Side-chain recognition at an acidic helix of a HAD family hydrolase

The target was a HAD family hydrolase from Bacilli, represented by a sequence that may be one domain of the protein. Its site was a helical surface where acidic and polar side chains surrounded a small nonpolar patch.

Target sequence: MTKLSPFEQVKEFHEVFDKPVKKEPQALTPEEAVTRANFTTEELLEFLYATVEGDINQFESLVSEWKQTAEESIVKIKEQSKEVSNRLIGQVDALTDANYFNYGSFVLMGINPDPIFSIVHQANMGKLFSDGKPRYRKTDGKVMKPDNWEKEFAPEPKIRTEIERQISKVDEGIEK

Starting binder, a 64-residue minibinder: MKEFVISRLDQSLLRFFTGLIDKLKAMLAAGEGDRAVTEQKLARAEKSLRRLRKYLYKQWEKAQ

Predicted starting complex, target first:
């Protein structure tokens, strides 16, 4: 019953590989906020790419729609100019909504993300080199993968197995 | 009347929406693509351009 939440798992990762949880709750700086938004953007683009199974023409069509929404949102935010009286509260509210929509996507797919999140967390925690230390890519600071990582920790086969397990549970219900 | 400089971001937004609107209108005229989808995208882009122009007018007023 006592499972680590997604937040607690990511906190564990940060304590080993990145910056620990700050001593007090505080807003991210503009630089930190953009860096975090950029990481999420890369994953969202990979989601769109997977959606079209690598068809570049279809991918460009989806990106065009996604970009139009982004430009429209910038205009709407500027035009409304809503007061942000507390930076921390504003950031937390926006990130919480983004998380809610991501869970909504899993709901639409009929996939429970909880065991999959744990698989990804374990893969991330496996990113130690033979000297027991993490290493970081110079261009963007991302945690690097040691040579053995693909064989021992790569999440994709484990994610496939879990998705197949969830499909099998639906088929068992249908058979009943 | 004081000078008012439109920011690089706002200039980019103006170019984006005017270019998108021109492209979508040309598609409708040529019968290209899904008509309903293209009309929805056009309506969205026109609304955003109107919002942007409204915002810019308010900024111009504040600069006076």
């Amino acid at each position: 019953m006592t499972k680590l939440s997604p937040f607690e798992q990511v906190k564990e990762f940060h304590e080993v590989f990145d910056k620990p949880v700050k001593k007090e709750p505080q807003a991210l700086t503009p630089e930190e906020a953009v860096t975090r938004a950029n990481f999420t953007t890369e994953e969202l683009l990979e989601f769109l790419y997977a959606t079209v199974e690598g068809d570049i023409n279809q991918f460009e069509s989806l990106v065009s729609e996604w970009k139009q929404t982004a430009e429209e949102s910038i205009v709407k935010i500027k035009e409304q100019s809503k007061e942000v009286s507390n930076r921390l509260i504003g950031q937390v509210d926006a990130l919480t909504d983004a998380n809610y929509f991501n869970y909504g996507s899993f709901v639409l797919m009929g996939i429970n993300p909880d065991p999959i999140f744990s698989i990804v967390h374990q893969a991330n925690m496996g990113k130690l080199f033979s000297d027991g230390k993490p290493r970081y890519r110079k261009t963007d600071g991302k945690v690097m993968k040691p040579d053995n990582w693909e064989k021992e920790f790569a999440p994709e086969p484990k994610i496939r197995t879990e998705i197949e397990r969830q499909i099998s549970k639906v088929d068992e219900g249908i058979e009943k | 009347m004081k000078e008012f400089v439109i920011s690089r971001l706002d200039q980019s937004l103006l170019r984006f929406f005017t270019g998108l609107i021109d492209k979508l209108k040309a598609m409708l005229a040529a019968g290209e693509g899904d008509r309903a989808v293209t009309e929805q995208k056009l309506a969205r882009a026109e609304k955003s351009l109107r919002r942007l122009r409204k915002y810019l007018y308010k900024q111009w007023e504040k600069a006076q």

All structures and outcomes described here were computed predictions, and none was tested experimentally.

The site ran from Ser61 to Gln80 of the target. On the binder's first helix, Leu13, Phe16, Phe17 and Leu20 covered target residues between Gln68 and Val75, while Asp10 paired with target Lys78. The second helix set Lys41, Arg44 and Lys54 against the target's Glu65, Glu72 and Glu79. Each variant was compared with the parent sequence, meaning the best binder up to that point.

The variant combining S12A, L20Y and R53L was a poorer predicted binder, and it could not be placed reliably on the target. Of the replaced residues, only Leu20 had made steady contact, resting against target Gln68. A bulkier tyrosine may have fitted badly there, although the other substitutions could have contributed.

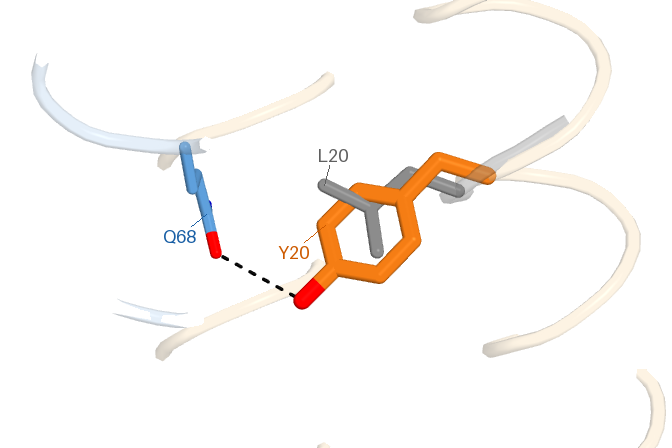
L20Y beside target Gln68, with the old side chain in gray, the new one in orange and the target in blue. In every panel, a dashed line is a polar contact in that particular model; the text counts only contacts that most of the models share.

With F17Y alone, predicted binding was greatly reduced. Binder Phe17 had lain against target Glu71, Glu72 and Val75, whereas the tyrosine variant had no dependable binding mode. The added hydroxyl probably lacked room, or was costly to remove from water in this snug position.

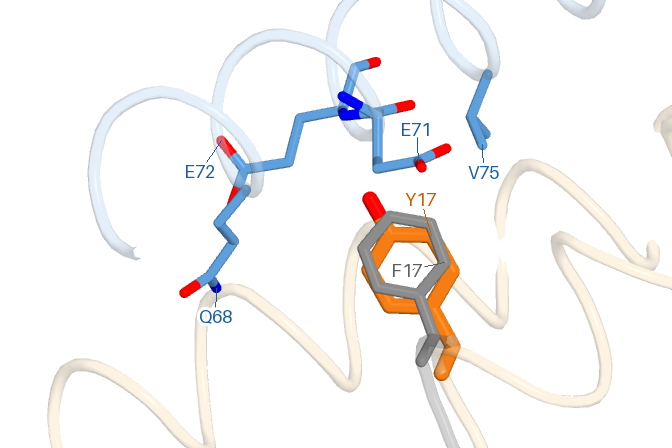
F17Y with target Gln68, Glu71, Glu72 and Val75.

The substitution K41R improved predicted binding. Binder Lys41 had formed a salt bridge with target Glu65 and a backbone hydrogen bond with Gln68. Arginine kept the backbone bond, lay along Glu65 and hydrogen-bonded to target Ser64 and Gln68. Elsewhere, binder Arg51 lost an unfavorable approach to target Lys76, while salt bridges from binder Arg44 to Glu65 and Lys54 to Glu79 disappeared. The broad guanidinium group, able to donate hydrogen bonds in several directions, apparently outweighed those losses. This variant became the parent sequence.

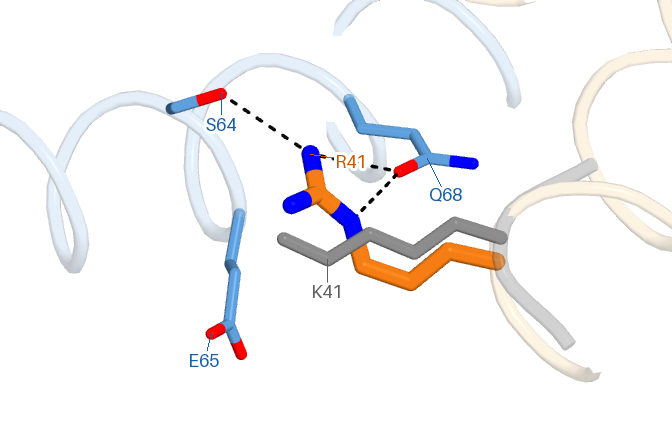
K41R with target Ser64, Glu65 and Gln68.

Predicted affinity was essentially unchanged by K58R. Binder Lys58 had no steady partner, while arginine reached target Glu79 through a salt bridge and a hydrogen bond to its backbone. Such exposed interactions compete with water, which may explain the lack of benefit. The parent sequence was retained.

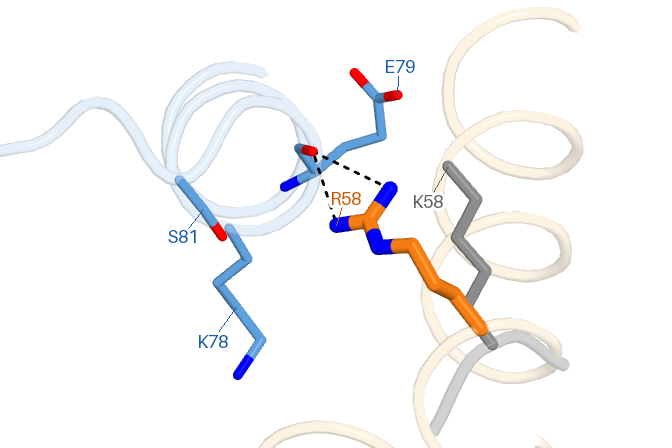
K58R near target Lys78, Glu79 and Ser81.

A variant carrying F17S, R41K, K54E and Y55L was predicted to bind far more weakly, and its position on the target was uncertain. It removed the ring of binder Phe17, the ring of Tyr55 that had leaned on target Lys78 and Glu79, and the arginine at 41. It also put an acid near Glu79. Any of these could have been harmful.

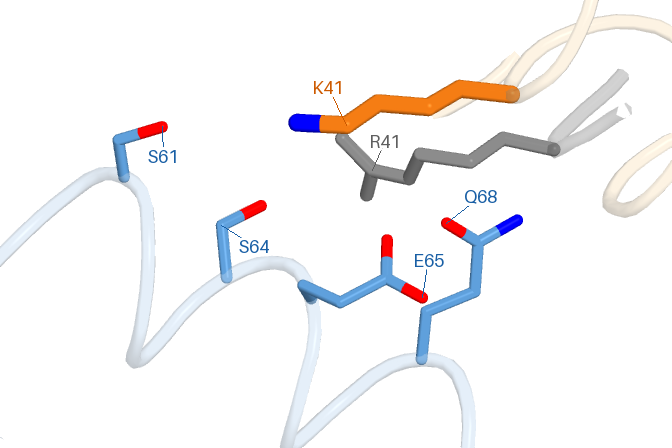
R41K with target Ser61, Ser64, Glu65 and Gln68.

K58L left predicted binding about the same and was not kept. Neither lysine nor leucine engaged the target steadily. With basic and nonpolar side chains performing alike, binder position 58 appeared to be tolerant.

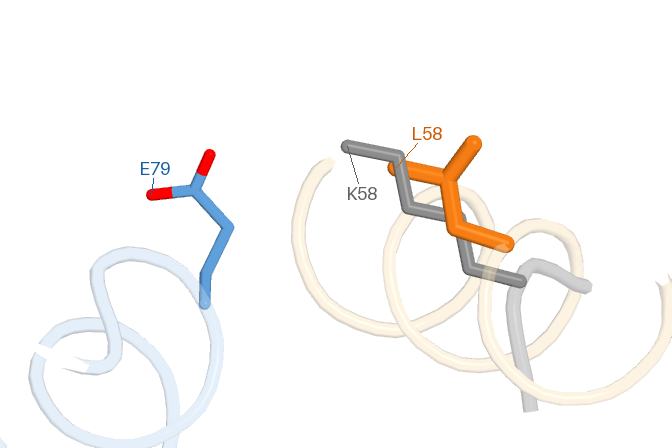
K58L near target Glu79.

Together, E3K, F16Y, R41K and R50A lowered predicted affinity. Binder positions 3 and 50 remained free of steady contacts, and Tyr16 added a hydrogen bond to the backbone of target Gln68. Lys41 restored the original salt bridges but gave up arginine's hydrogen bonds to Ser64 and the Gln68 side chain. Binder Arg51 also lost a salt bridge with target Glu79 and again approached Lys76. Given the earlier result of K41R, its reversal was the likeliest cause.

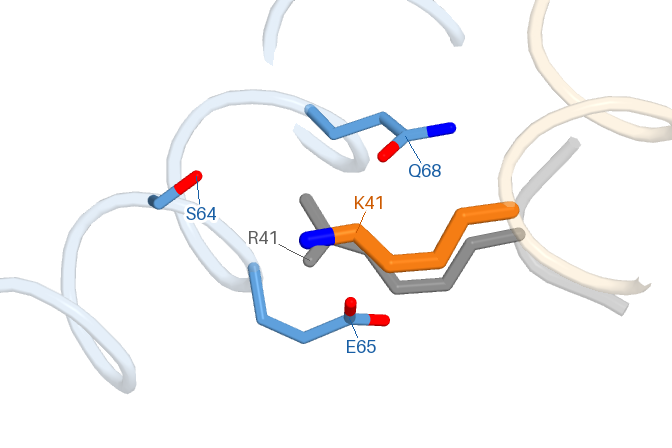
R41K with target Ser64, Glu65 and Gln68.

The combination of F16Y, L24F, V37H and E61K gave a better predicted binder. Tyr16 preserved phenylalanine's contact with target Gln68 and Glu71 and added the hydrogen bond to the Gln68 backbone, this time with Arg41 present. At previously unengaged binder positions, His37 hydrogen-bonded to target Glu65 and Phe24 grazed Gln68, while Lys61 found no partner. The new hydrogen bonds plausibly helped, but no substitution was isolated. All four entered the parent sequence.

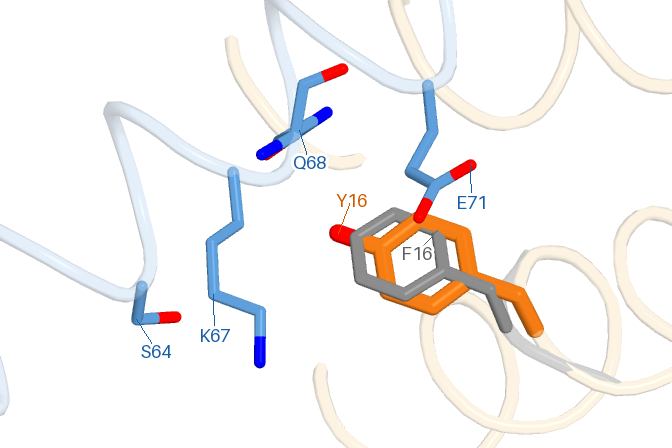
F16Y with target Ser64, Lys67, Gln68 and Glu71.

Predicted binding was sharply reduced by D10A, L13M, Y16F and F17Y, and no reliable complex emerged. The variant removed the acid that paired with target Lys78, altered the leucine against Glu71 and Val75, and deleted the hydroxyl at binder position 16. F17Y had been very damaging alone and may have sufficed here, so little could be concluded about the rest.

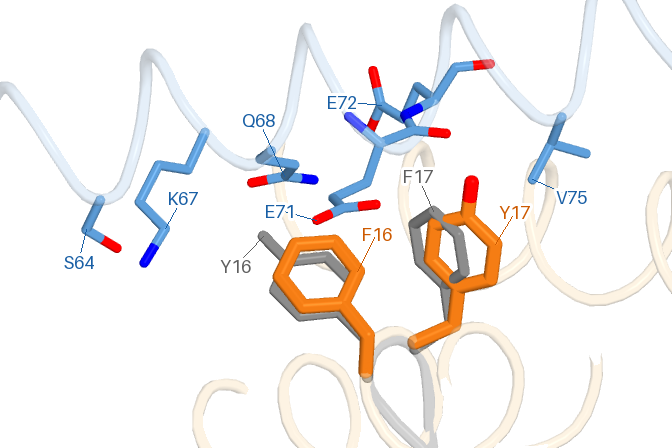
F17Y and Y16F laid onto the earlier design's pose, with target Ser64, Lys67, Gln68, Glu71, Glu72 and Val75.

With L20R, R44M and Y55H, predicted affinity was much lower, and the binder had no well-defined placement. In the parent sequence, Arg44 had bridged target Glu65 and Glu72 and hydrogen-bonded to Thr69, a role that uncharged methionine could not fill. The nonpolar contact of binder Leu20 with Gln68 and the broad ring of Tyr55 against Lys78 and Glu79 were altered too, so the cause remained unresolved.

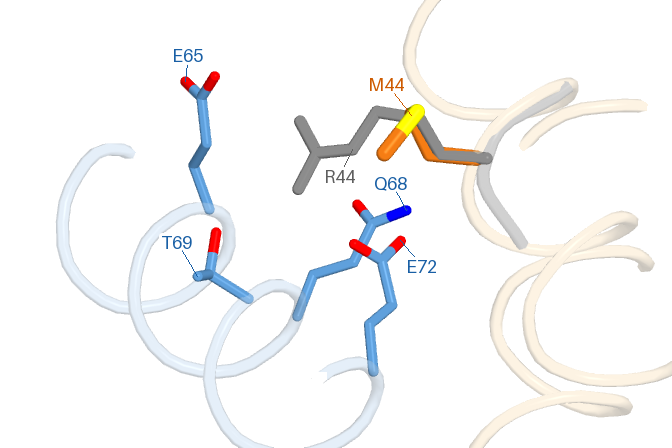
R44M laid onto the earlier design's pose, with target Glu65, Gln68, Thr69 and Glu72.

L56I made no appreciable difference to predicted binding. Neither isomer had a steady contact with the target, consistent with a conservative exchange outside the interface. Leucine was kept.

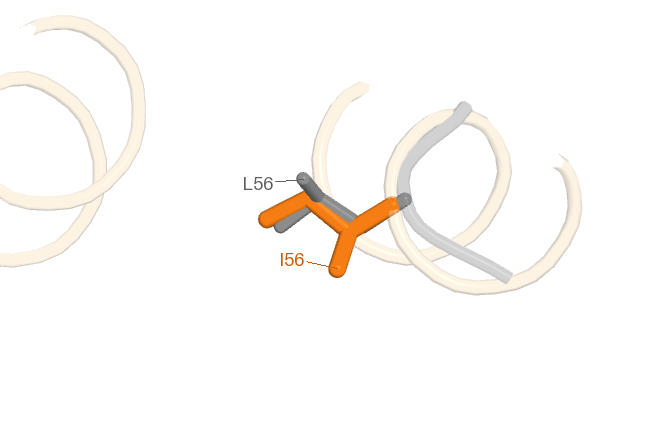
L56I, with no target residue close enough to be drawn.

The variant with L13N, Y16L, R44H and S48F was a much poorer predicted binder, whose orientation could not be established. Asparagine put a polar group where binder Leu13 had met target Val75, leucine lacked the hydroxyl of Tyr16, and histidine lacked the reach and dependable charge of Arg44. Phenylalanine may also have crowded target Glu72 and Val75, which binder Ser48 had only brushed.

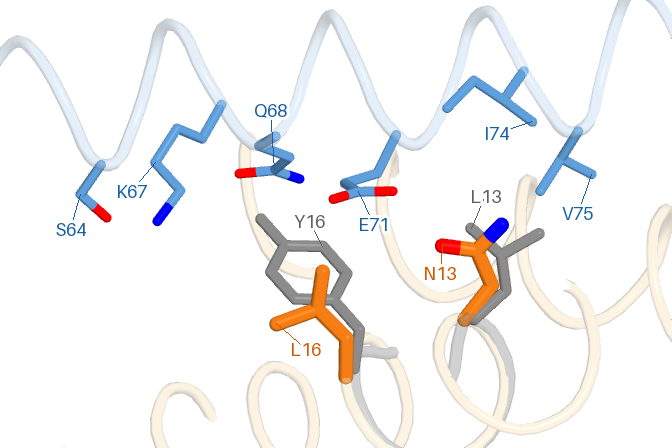
Y16L and L13N laid onto the earlier design's pose, with target Ser64, Lys67, Gln68, Glu71, Ile74 and Val75.

Introducing Q40Y, S48T and K58R raised predicted affinity. Binder Thr48 settled against target Glu72 and Val75 more fully than serine had, although binder Phe17 lost contact with Val75. Arg58 again engaged target Glu79, and position 40 had no steady partner before or after. Because K58R alone had been neutral, threonine's extra methyl group offered a plausible, though unproven, explanation. All three substitutions were carried forward.

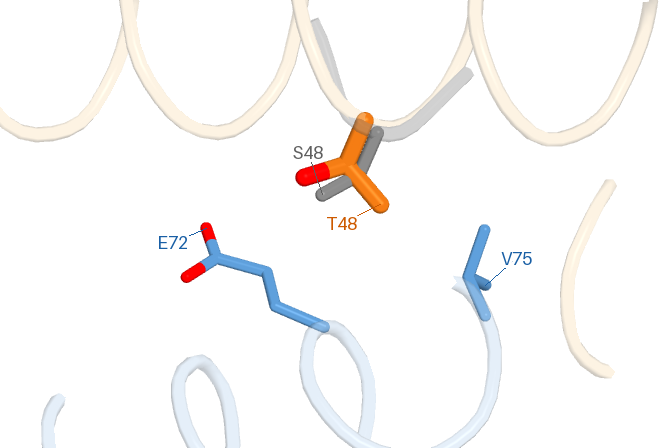
S48T with target Glu72 and Val75.

D10E, L13F, L20I and R51K together greatly reduced predicted binding and left the complex ill-defined. Each preserved charge or nonpolar character, but each reshaped a contact: binder Asp10 with target Lys78, Leu13 with Glu71 and Val75, Leu20 with Gln68, and Arg51 with Val75, Lys76 and Glu79. Length and shape therefore seemed to matter in at least part of this set.

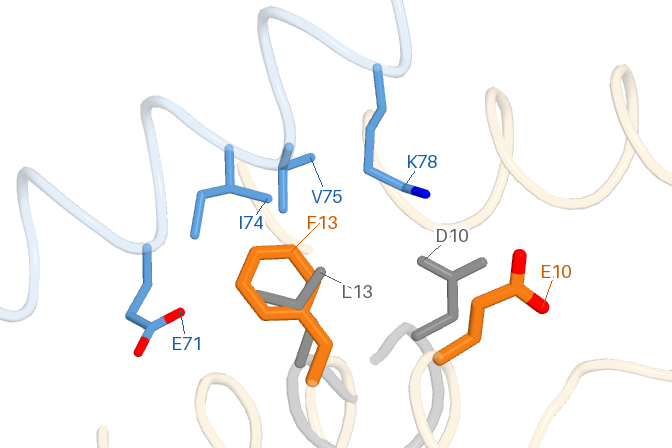
L13F and D10E laid onto the earlier design's pose, with target Glu71, Ile74, Val75 and Lys78.

The F24Y variant was predicted to bind more weakly. Where binder Phe24 had only skimmed target Gln68, tyrosine pressed against it and formed a hydrogen bond. However, binder Arg41 lost a hydrogen bond to the backbone of target Ser64, and Arg44 lost its salt bridge with Glu65. The new interaction seemingly came at the expense of more useful ones.

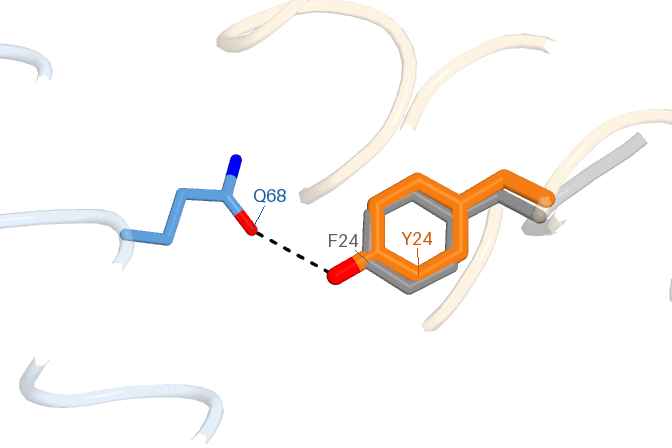
F24Y beside target Gln68.

Predicted affinity fell steeply with L9H, F24L, R44L and L52V, and no credible binding arrangement was found. Binder Leu9 had lain at the margin near target Ile74 and Lys78, and Phe24 at the margin near Gln68. The more probable losses were the charge of binder Arg44 between Glu65 and Glu72, and the reach of Leu52 toward Val75, though neither was tested alone.

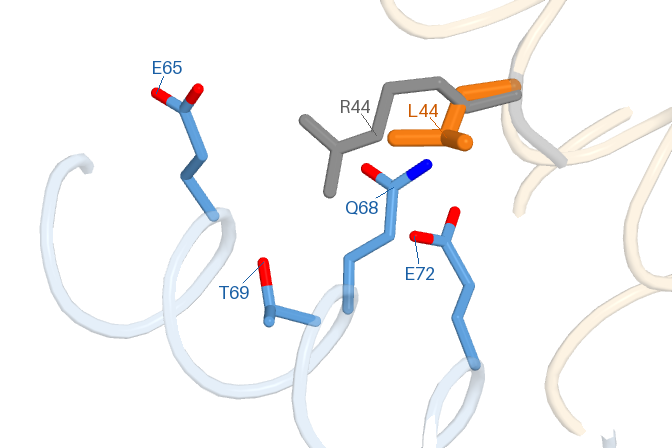
R44L laid onto the earlier design's pose, with target Glu65, Gln68, Thr69 and Glu72.

The best design overall arose from the Q40Y, S48T and K58R variant, which also inherited K41R, F16Y, L24F, V37H and E61K. It was a far better predicted binder than the starting design, and its interface was modelled with confidence.

Final binder: MKEFVISRLDQSLLRYFTGLIDKFKAMLAAGEGDRAHTEYRLARAEKTLRRLRKYLYRQWKKAQ

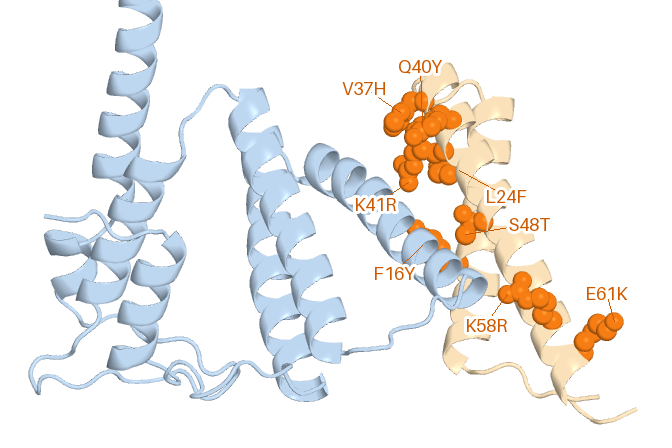
The whole final complex, with the target in pale blue, the binder in pale orange and side chains that differ from the start as orange spheres.

For this target, the predictions favored a closely fitted nonpolar center bordered by hydrogen-bond donors and complementary charges. The clearest preferences were for binder Phe17 against target Glu71 and Glu72, and Arg41 against Ser64, Glu65 and Gln68. Evidence from combined substitutions supported leucines at binder positions 13 and 52 and a compact threonine at 48 around target Val75, with Leu20 and Tyr16 against Gln68. It likewise supported Arg44 between target Glu65 and Glu72, His37 beside Glu65, Asp10 opposite Lys78, and Arg51 and Tyr55 toward Glu79. Binder positions 56 and 58 tolerated the alternatives tried.

The predictions disfavored tyrosine at binder positions 17 and 24, and lysine at 41. Every variant that replaced Leu13, Leu20, Arg44 or Tyr55 also fared worse, though always alongside other substitutions. Added polar contacts were not sufficient in themselves, and the favored designs gained them while keeping both the central fit and the arginines facing the target's acidic residues.